The target was the DUF2141 domain-containing protein from a Thermoanaerobaculia bacterium.

Target sequence: MHTRLLTLSLVVGLAVSACDGSTPTQPTSSSIVLQKATVSVAGTVVNGTTVSRDHETGASTRFEAHLVDLAGRPALGHTARIDYMRPNGHGSMMNGGRMTLYDDGTHGDRMANDGIYCFEDFGGEYGCHGANAPMGRHDYDFFGMDHSNGETNHMLVTVTVG

Starting antibody Fv, heavy and light chains each numbered sequentially from the first residue shown: VH: QVQLVQSGAEVKKPGASVKVSCRASGYDFAYYNMHWVRQAPGQGLEWMGWSFAYVGATNYTQKFQGRVTLTTDTSINTAYMELSRLRPDDTAVYYCARINVVIWYEDDDDPWGQGTLVTVSS VL: QSVLTQPPSASGSPGQSVTISCTGTSNDVGISDYLSWYQHHPGKAPKLMIYEVSKRASGVPDRFSGSKSGNTASLTVSGLQAEDEADYYCNSDDDDYTFVFGGGTKLTVL

Predicted starting complex, target first:
């Protein structure tokens, strides 16, 4: 059993409200942190790069979020998500959506309960980089959720389909 | 390249304080624990504590509670260890280290600073 | 605070195998999947050799291996070479989100 009492030297950070009439989302005493976020194609991390459409339909796109507790251990039993935006083919118009990442051995997760929350998209011609994937910038905004529905820090990963 | 670069050697008298800095580069500083470890002459490695900049949390071994203060400045990716009420047996090399409990990729590393000698003598 | 016990010294001839033990308790070594081994040459910073009990760090040759049984972790160095002469430390977390190093083992290559 790993029930623990942390001795915290808590410094209350003041969120600076500077956005367009909205307050930034910041976890208030979050017990988990998003330490790393990746997008991979055929096992190669493609964060910040340009990928070609896959006209041969074989390579998956893998999304990973690595969540840790305050001691750097895997943060288990939580939720990780991606809010994404991608081109819809109408000038500068973008389509948004949400994707859930799993640490339960499903949806491409290689090992349950290792703190790596993943989703693997084998989506064929309309998959993330498939033959009919929207051309242009795809934004993937990764974050974890604690048990009180508080968000971790966010990590924006951009991949360009060209 | 992930690097941890520490401040230079210090000579202190008993009862003084010392503040050692550790400047990080090559990774997302705020989202990893920074550990402090010391080695006194002829002794092994001794874990002192960690800081976690994003949430402002710290943890210390009981031996150092009340004498050690770990702080960070994320604007310059720097961690600090301050040890107060120094005694001659605090003479040691002090290391900062990003001790990763889990290494997510095989090419990641467990970087250590070069060490800072603190000598406490009359 | 946990205590990890290592033999103070170990030795072997070139080409032989040596095993260094690290014994703790059920509250640290026994339950932790996050035990590590560090190599420390005098005058240099420690270098990670093994993490998560048995995984080799980047660039570490496969003649270094780690294992754990009960409350005892082991580092085995096979095919000993002169450069393997160093101090070796185990490191484990515990229930209180604290960390502890073993006392260290001086490995001599004869």
């Amino acid at each position: 059993m790993h029930t623990r009492l942390l001795t915290l030297s808590l410094v209350v950070g003041l969120a600076v409200s500077a956005c367009d009439g909205s307050t930034p989302t910041q976890p208030t005493s979050s017990s988990i942190v998003l330490q790393k976020a990746t997008v991979s194609v055929a096992g190669t991390v493609v964060n910040g790069t340009t990928v070609s459409r896959d006209h041969e339909t074989g390579a998956s796109t893998r999304f990973e979020a690595h969540l840790v507790d305050l001691a750097g251990r895997p943060a288990l039993g939580h939720t990780a998500r991606i809010d994404y935006m991608r081109p819809n083919g109408h000038g500068s118009m973008m389509n948004g959506g949400r994707m859930t990442l799993y640490d339960d051995g499903t949806h491409g997760d290689r090992m349950a309960n290792d703190g790596i929350y993943c989703f693997e998209d084998f989506g064929g011609e309309y998959g993330c980089h498939g033959a009919n994937a929207p051309m242009g910038r795809h934004d993937y905004d990764f974050f974890g959720m604690d048990h009180s529905n508080g968000e971790t820090n966010h990590m924006l990963v951009t991949v360009t389909v060209g | 390249q992930v690097q941890l670069v520490q401040s230079g050697a210090e000579v202190k008298k008993p009862g003084a304080s010392v503040k050692v800095s550790c400047r990080a580069s090559g990774y997302d500083f705020a989202y990893y624990n920074m550990h402090w470890v010391r080695q006194a002459p002829g002794q092994g490695l001794e874990w002192m504590g960690w800081s976690f900049a994003y949430v402002g949390a710290t943890n210390y071994t009981q031996k150092f509670q009340g004498r050690v203060t770990l702080t960070t400045d994320t604007s310059i990716n720097t961690a600090y260890m301050e040890l107060s009420r120094l005694r001659p047996d605090d003479t040691a090399v002090y290391y900062c280290a990003r001790i990763n409990v889990v290494i997510w990729y095989e090419d990641d590393d467990d970087p250590w600073g070069q060490g800072t000698l603190v000598t406490v003598s009359s | 605070q946990s205590v990890l016990t290592q033999p103070p010294s170990a030795s072997g001839s070139p080409g032989q195998s040596v095993t260094i033990s690290c014994t703790g308790t059920s509250n640290d070594v026994g339950i932790s999947d996050y035990l590590s081994w560090y190599q420390h040459h005098p005058g240099k910073a420690p270098k990670l050799m093994i993490y998560e009990v048995s995984k080799r760090a980047s660039g570490v040759p496969d003649r270094f291996s780690g294992s754990k049984s009960g409350n005892t972790a082991s580092l085995t160095v096979s095919g000993l070479q002169a450069e393997d002469e160093a101090d070796y430390y185990c490191n484990s977390d515990d229930d209180d989100y604290t960390f502890v190093f073993g006392g260290g083992t001086k490995l001599t290559v004869l």

Every structure and outcome described here was computed, with each outcome judged from the predicted binding interface; none was measured.

### Design 1: heavy V55->N

Against the target, the heavy V55->N variant was predicted to be a worse binder than the starting antibody, which remained the working design. The replacement exchanged a small nonpolar side chain in CDR-H2 for a polar amide. Neither V55 nor N55 could be placed reliably against the target, so the contacts did not explain the result.

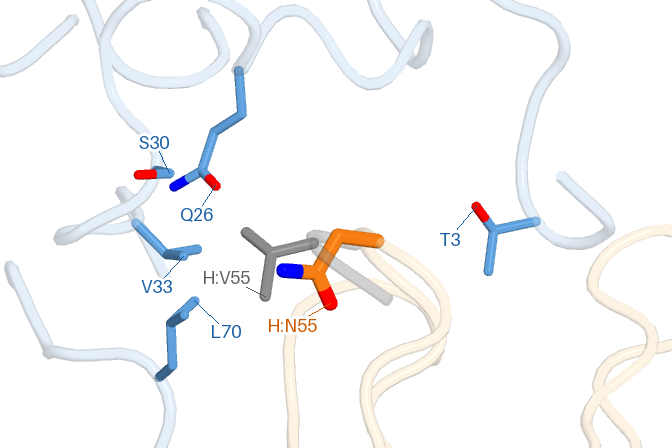
Close-up of heavy V55->N, with the old side chain in gray, the new one in orange and target residues T3, Q26, S30, V33 and L70 in blue. In every panel, a dashed line is a polar contact in that particular model; the text goes by what most predictions agree on, which may be fewer bonds.

### Design 2: heavy Y105->F with heavy D108->N

In our computational screen, heavy Y105->F together with heavy D108->N was predicted to weaken binding, and neither replacement was kept. Both positions lie in CDR-H3. The first replacement removed a hydroxyl while keeping the aromatic ring; the second removed a negative charge while keeping a similar size. The models gave no dependable position for either loop residue before or after the change, so the loss could not be traced to a contact or assigned to one of the pair.

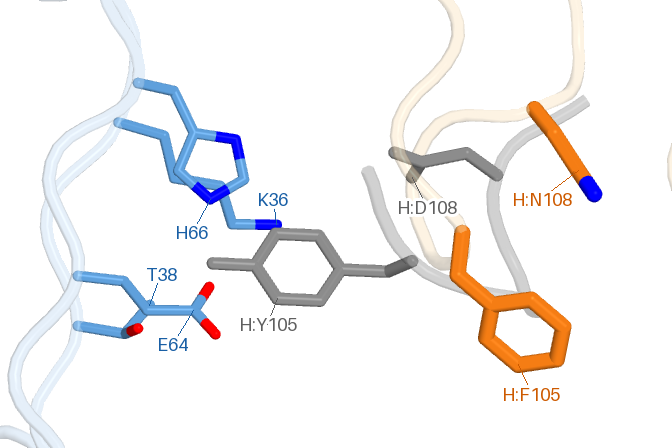
Close-up of heavy Y105->F and D108->N, with target residues K36, T38, E64 and H66.

### Design 3: heavy Y54->H with heavy Y105->S

Owing to heavy Y54->H and heavy Y105->S, the predicted complex strengthened, and this pair became the working design. The starting residues had no reliable placement. Afterwards, H54 in CDR-H2 lay against target N153, while S105 in CDR-H3 made only a slight contact with target K36. The smaller serine may have relieved crowding in CDR-H3, but the two replacements were not separated and the share of each was unknown.

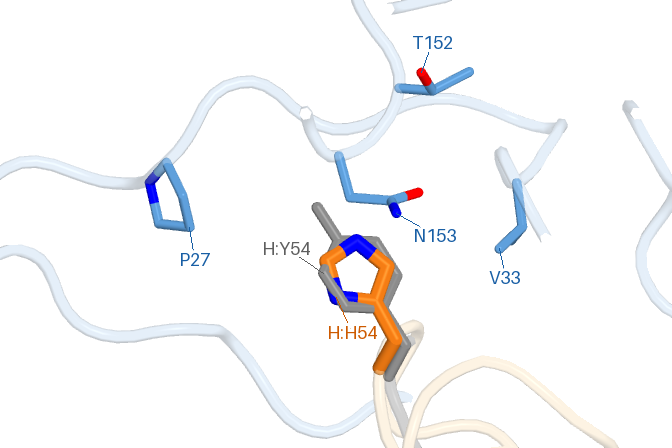
Close-up of heavy Y54->H, with target residues P27, V33, T152 and N153.

### Design 4: heavy W104->E with light F99->Y

Against the target, the variant carrying heavy W104->E and light F99->Y was predicted to be a worse binder than the working design, which was retained. In that design, W104 of CDR-H3 hydrogen-bonded to target Q35 and lay against H66, V68, G115 and I116, while F99 of CDR-L3 covered target A71. Neither new side chain was placed with confidence. A plausible reason is that the charged, non-aromatic E104 could not replace the broad ring surface of tryptophan, although the contribution of F99->Y remained unresolved.

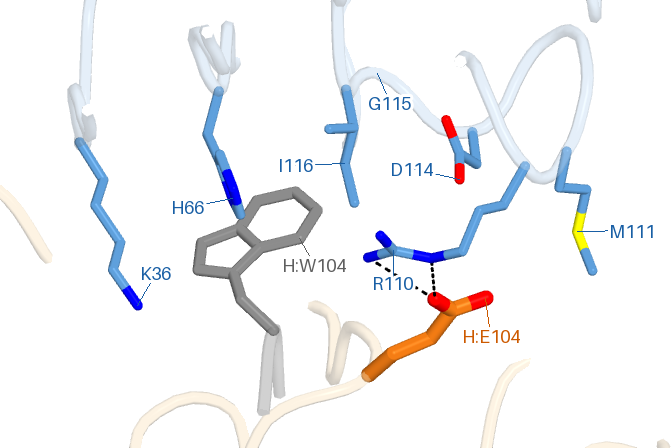
Close-up of heavy W104->E, with target residues K36, H66, R110, M111, D114, G115 and I116.

### Design 5: light Y34->G with light Y97->G

In our computational screen, light Y34->G with light Y97->G was predicted to weaken binding greatly, and the working design stood. Before the change, Y34 of CDR-L1 rested on target R73 and P74, and Y97 of CDR-L3 rested on L70, A71 and R73. Glycine has no side chain with which to cover these residues, which probably contributed to the large loss. The confident placement of both positions disappeared, and the pair did not show which tyrosine mattered more.

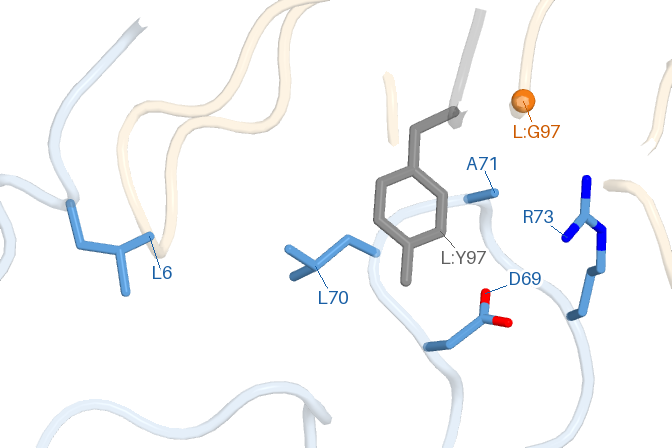
Close-up of light Y97->G, with target residues L6, D69, L70, A71 and R73.

### Design 6: heavy V55->N in the new background

Owing to heavy V55->N, now made alongside H54 and S105, the predicted complex weakened greatly, and V55 was retained. In the working design, this CDR-H2 valine lay against target L70. N55 had no reliable placement. The polar amide was probably a poorer partner than valine for the nonpolar leucine in this background.

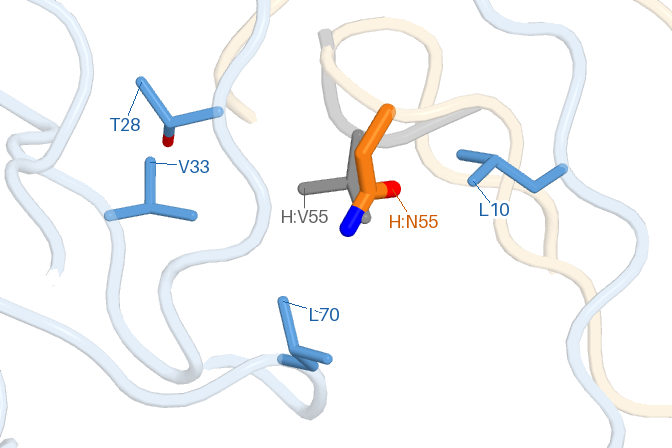
Close-up of heavy V55->N beside H54, with target residues L10, T28, V33 and L70.

### Design 7: heavy H54->Y with heavy S105->D

Against the target, the variant carrying heavy H54->Y and heavy S105->D was predicted to be a better binder than the previous working design, and it took that place. Y54 restored the starting residue. It contacted target T152 and N153, and its side chain hydrogen-bonded to the backbone of N153; H54 had contacted N153 alone. D105 still made only a slight contact with target K36, although their opposite charges may have helped. A backbone hydrogen bond from light D94 to target R73 was lost, so the gain was not uniform. With Y54 restored, the working design differed from the starting antibody only by heavy Y105->D.

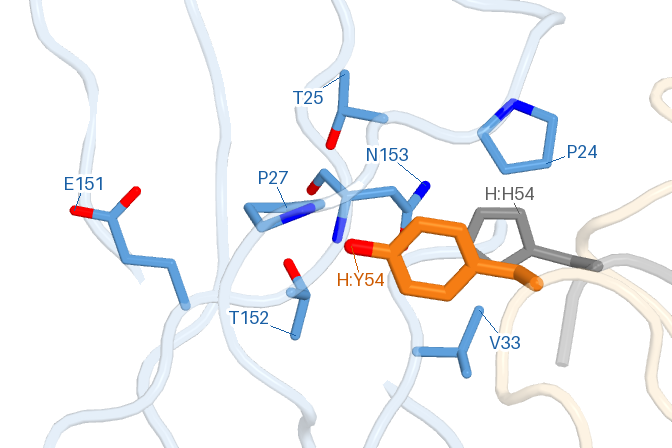
Close-up of heavy H54->Y, with target residues P24, T25, P27, V33, E151, T152 and N153.

### Design 8: heavy F52->Y with heavy W104->L

In our computational screen, heavy F52->Y with heavy W104->L was predicted to weaken binding greatly, and neither was carried forward. F52 in CDR-H2 had lain against target V33 and L70. W104 in CDR-H3 had hydrogen-bonded to Q35 and contacted K36, H66, V68 and I116. Both new residues lacked a reliable placement. Leucine is nonpolar but smaller than tryptophan and cannot form a side-chain hydrogen bond, a likely disadvantage here; the effect of F52->Y was not isolated.

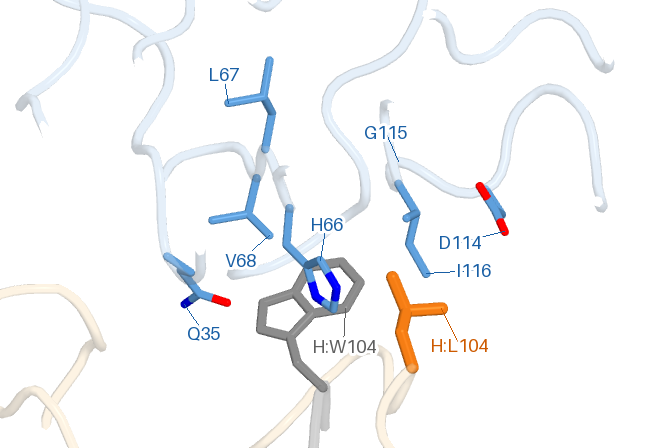
Close-up of heavy W104->L, with target residues Q35, H66, L67, V68, D114, G115 and I116.

### Design 9: light D33->N with light L35->V

Owing to light D33->N and light L35->V, the predicted complex stayed about as strong as before, and the working design was left unchanged. Both CDR-L1 positions lacked a consistent contact with the target before and after replacement, which may be why removing a charge and trimming a nonpolar side chain cost little. Elsewhere, the backbone of light D94 gained a hydrogen bond to target R73, while heavy W104 lost its contact with K36.

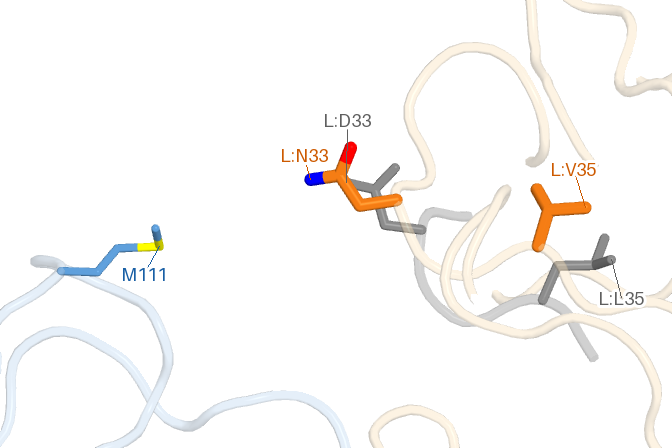
Close-up of light D33->N and L35->V, with target residue M111.

### Design 10: heavy Y31->F with light Y34->F

Against the target, the variant carrying heavy Y31->F and light Y34->F was predicted to be a worse binder than the working design, so both tyrosines stayed. Each replacement removed a hydroxyl and kept the ring. In CDR-H1, F31 retained the contacts with target V33, N153 and M155 and the backbone hydrogen bond to Q35. In CDR-L1, F34 still covered R73 and P74. The antibody nevertheless shifted on the target: light Y97 lost L70, although the D94 backbone gained a hydrogen bond to R73. The local contacts did not account for the decline.

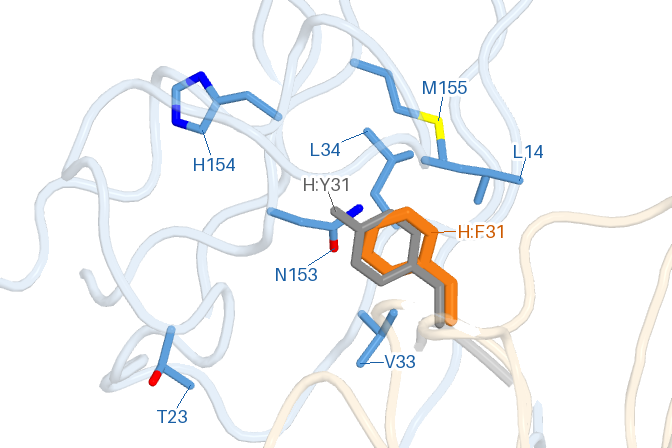
Close-up of heavy Y31->F, with target residues L14, T23, V33, L34, N153, H154 and M155.

### Design 11: heavy T58->F with light Y34->D

In our computational screen, heavy T58->F with light Y34->D was predicted to weaken binding greatly, and the pair was set aside. T58 in CDR-H2 had hydrogen-bonded to target S9, while light Y34 had covered R73 and P74. Neither F58 nor D34 was placed dependably. D34 had a charge opposite to that of R73 but lacked the aromatic surface of tyrosine, which may have been the greater need; the separate effect of T58->F was unknown.

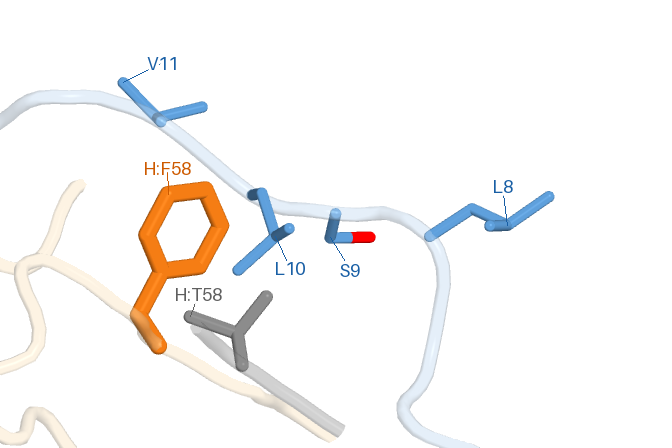
Close-up of heavy T58->F, with target residues L8, S9, L10 and V11.

### Design 12: heavy Y54->M

Owing to heavy Y54->M, the predicted complex neither strengthened nor weakened appreciably, and Y54 was kept. Y54 had contacted target T152 and N153 and hydrogen-bonded through its side chain to the backbone of N153. M54 kept only the contact with N153. The antibody also shifted, and heavy Y31 lost V33. Methionine's flexible nonpolar side chain may have partly compensated, but the listed contacts alone would have suggested a loss.

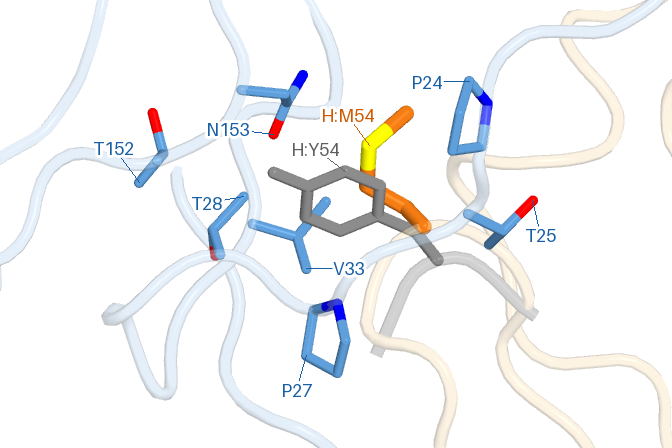
Close-up of heavy Y54->M, with target residues P24, T25, P27, T28, V33, T152 and N153.

### Design 13: light G30->E

Against the target, the light G30->E variant was predicted to be a better binder than the working design, and E30 was carried forward. This CDR-L1 position had no lasting target contact either as glycine or as glutamate. The backbone of light D94 gained a hydrogen bond to target R73, but the same gain had accompanied designs that did not improve. Any benefit from E30 was therefore probably indirect, and the contacts did not establish its cause.

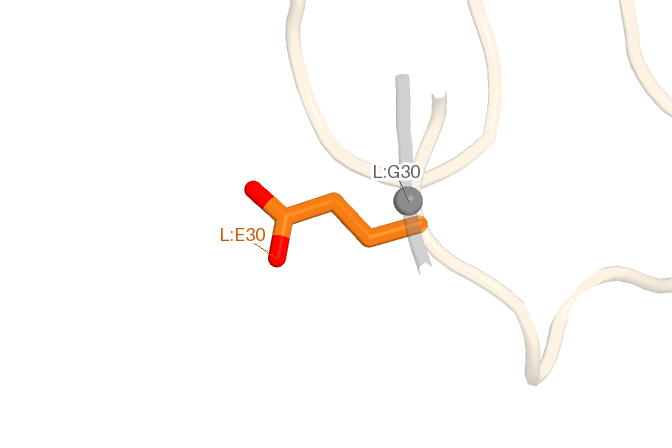
Close-up of light G30->E, with no target residue near enough to be drawn.

### Design 14: heavy F52->I with heavy V55->N

In our computational screen, heavy F52->I with heavy V55->N was predicted to strengthen binding, and the pair entered the working design. The direct contacts of both CDR-H2 positions became slight: I52 with target V33 and L70, and N55 with T28, S30 and L70. Elsewhere, heavy N33 and W50 gained contact with A71, and the Y54 side chain gained a hydrogen bond to the backbone of I32. The smaller I52 may have allowed this closer fit, but the pair did not isolate its effect.

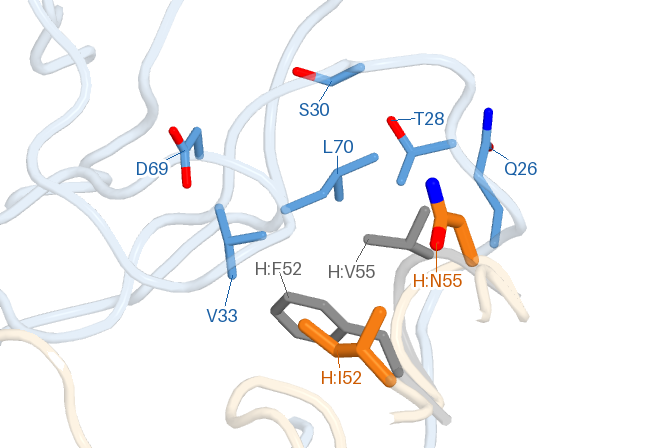
Close-up of heavy V55->N and F52->I, with target residues Q26, T28, S30, V33, D69 and L70.

### Design 15: heavy Y32->V with heavy Y54->P

Owing to heavy Y32->V and heavy Y54->P, the predicted complex weakened greatly, and the working design was retained. Y32 in CDR-H1 had lain against target Q35; V32 only grazed it. Y54 had contacted T28, I32, V33, L70 and N153 and hydrogen-bonded through its side chain to the I32 backbone. P54 kept only a backbone-to-backbone hydrogen bond with T28. Contacts from heavy Y31 to V33, and from N33 and W50 to A71, also disappeared. Losing two large aromatic side chains probably contributed, without showing which loss dominated.

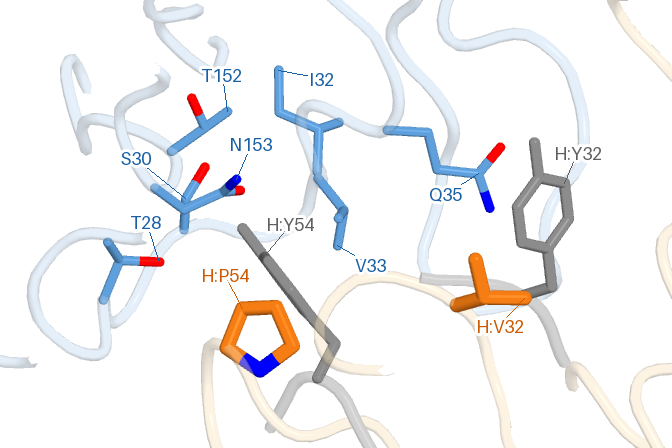
Close-up of heavy Y54->P and Y32->V, with target residues T28, S30, I32, V33, Q35, T152 and N153.

### The final design

The best design overall was design 14, predicted to be a far better binder than the starting antibody. It carried heavy F52->I, V55->N and Y105->D, and light G30->E. Its modelled interface was held with moderate confidence.

Final antibody Fv, heavy and light chains: VH: QVQLVQSGAEVKKPGASVKVSCRASGYDFAYYNMHWVRQAPGQGLEWMGWSIAYNGATNYTQKFQGRVTLTTDTSINTAYMELSRLRPDDTAVYYCARINVVIWDEDDDDPWGQGTLVTVSS VL: QSVLTQPPSASGSPGQSVTISCTGTSNDVEISDYLSWYQHHPGKAPKLMIYEVSKRASGVPDRFSGSKSGNTASLTVSGLQAEDEADYYCNSDDDDYTFVFGGGTKLTVL

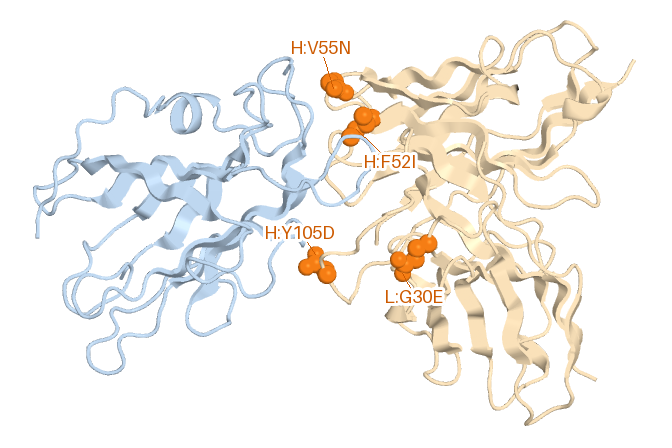
The whole final complex, with the target in pale blue, the antibody in pale orange and the side chains that differ from the start as orange spheres.

### What this target wants from a binder

The predictions favored heavy W104 as an aromatic anchor, hydrogen-bonded to target Q35 and lying against H66, V68 and I116. Replacing it with E or L accompanied losses, though always beside another replacement. They also favored an acidic residue at heavy 105, where D105 formed a salt bridge with K36 in the final model.

Around target L70 to P74, the predictions favored tyrosine at light 34 and 97. Glycine at both was very unfavorable, and D34 also accompanied a large loss. Even F34, which kept its contacts, appeared in a weaker pair. Light D93 formed a salt bridge with R73, but this position was not tested.

Heavy Y54 made the broadest contacts in the final model, yet M54 was tolerated in an earlier background. Proline there was best avoided, with the caution that Y32 changed too. Heavy 52 and 55 needed to be considered together: N55 alone was unfavorable, but N55 with I52 was favorable. Finally, light E30 showed that a predicted gain need not come from a direct contact.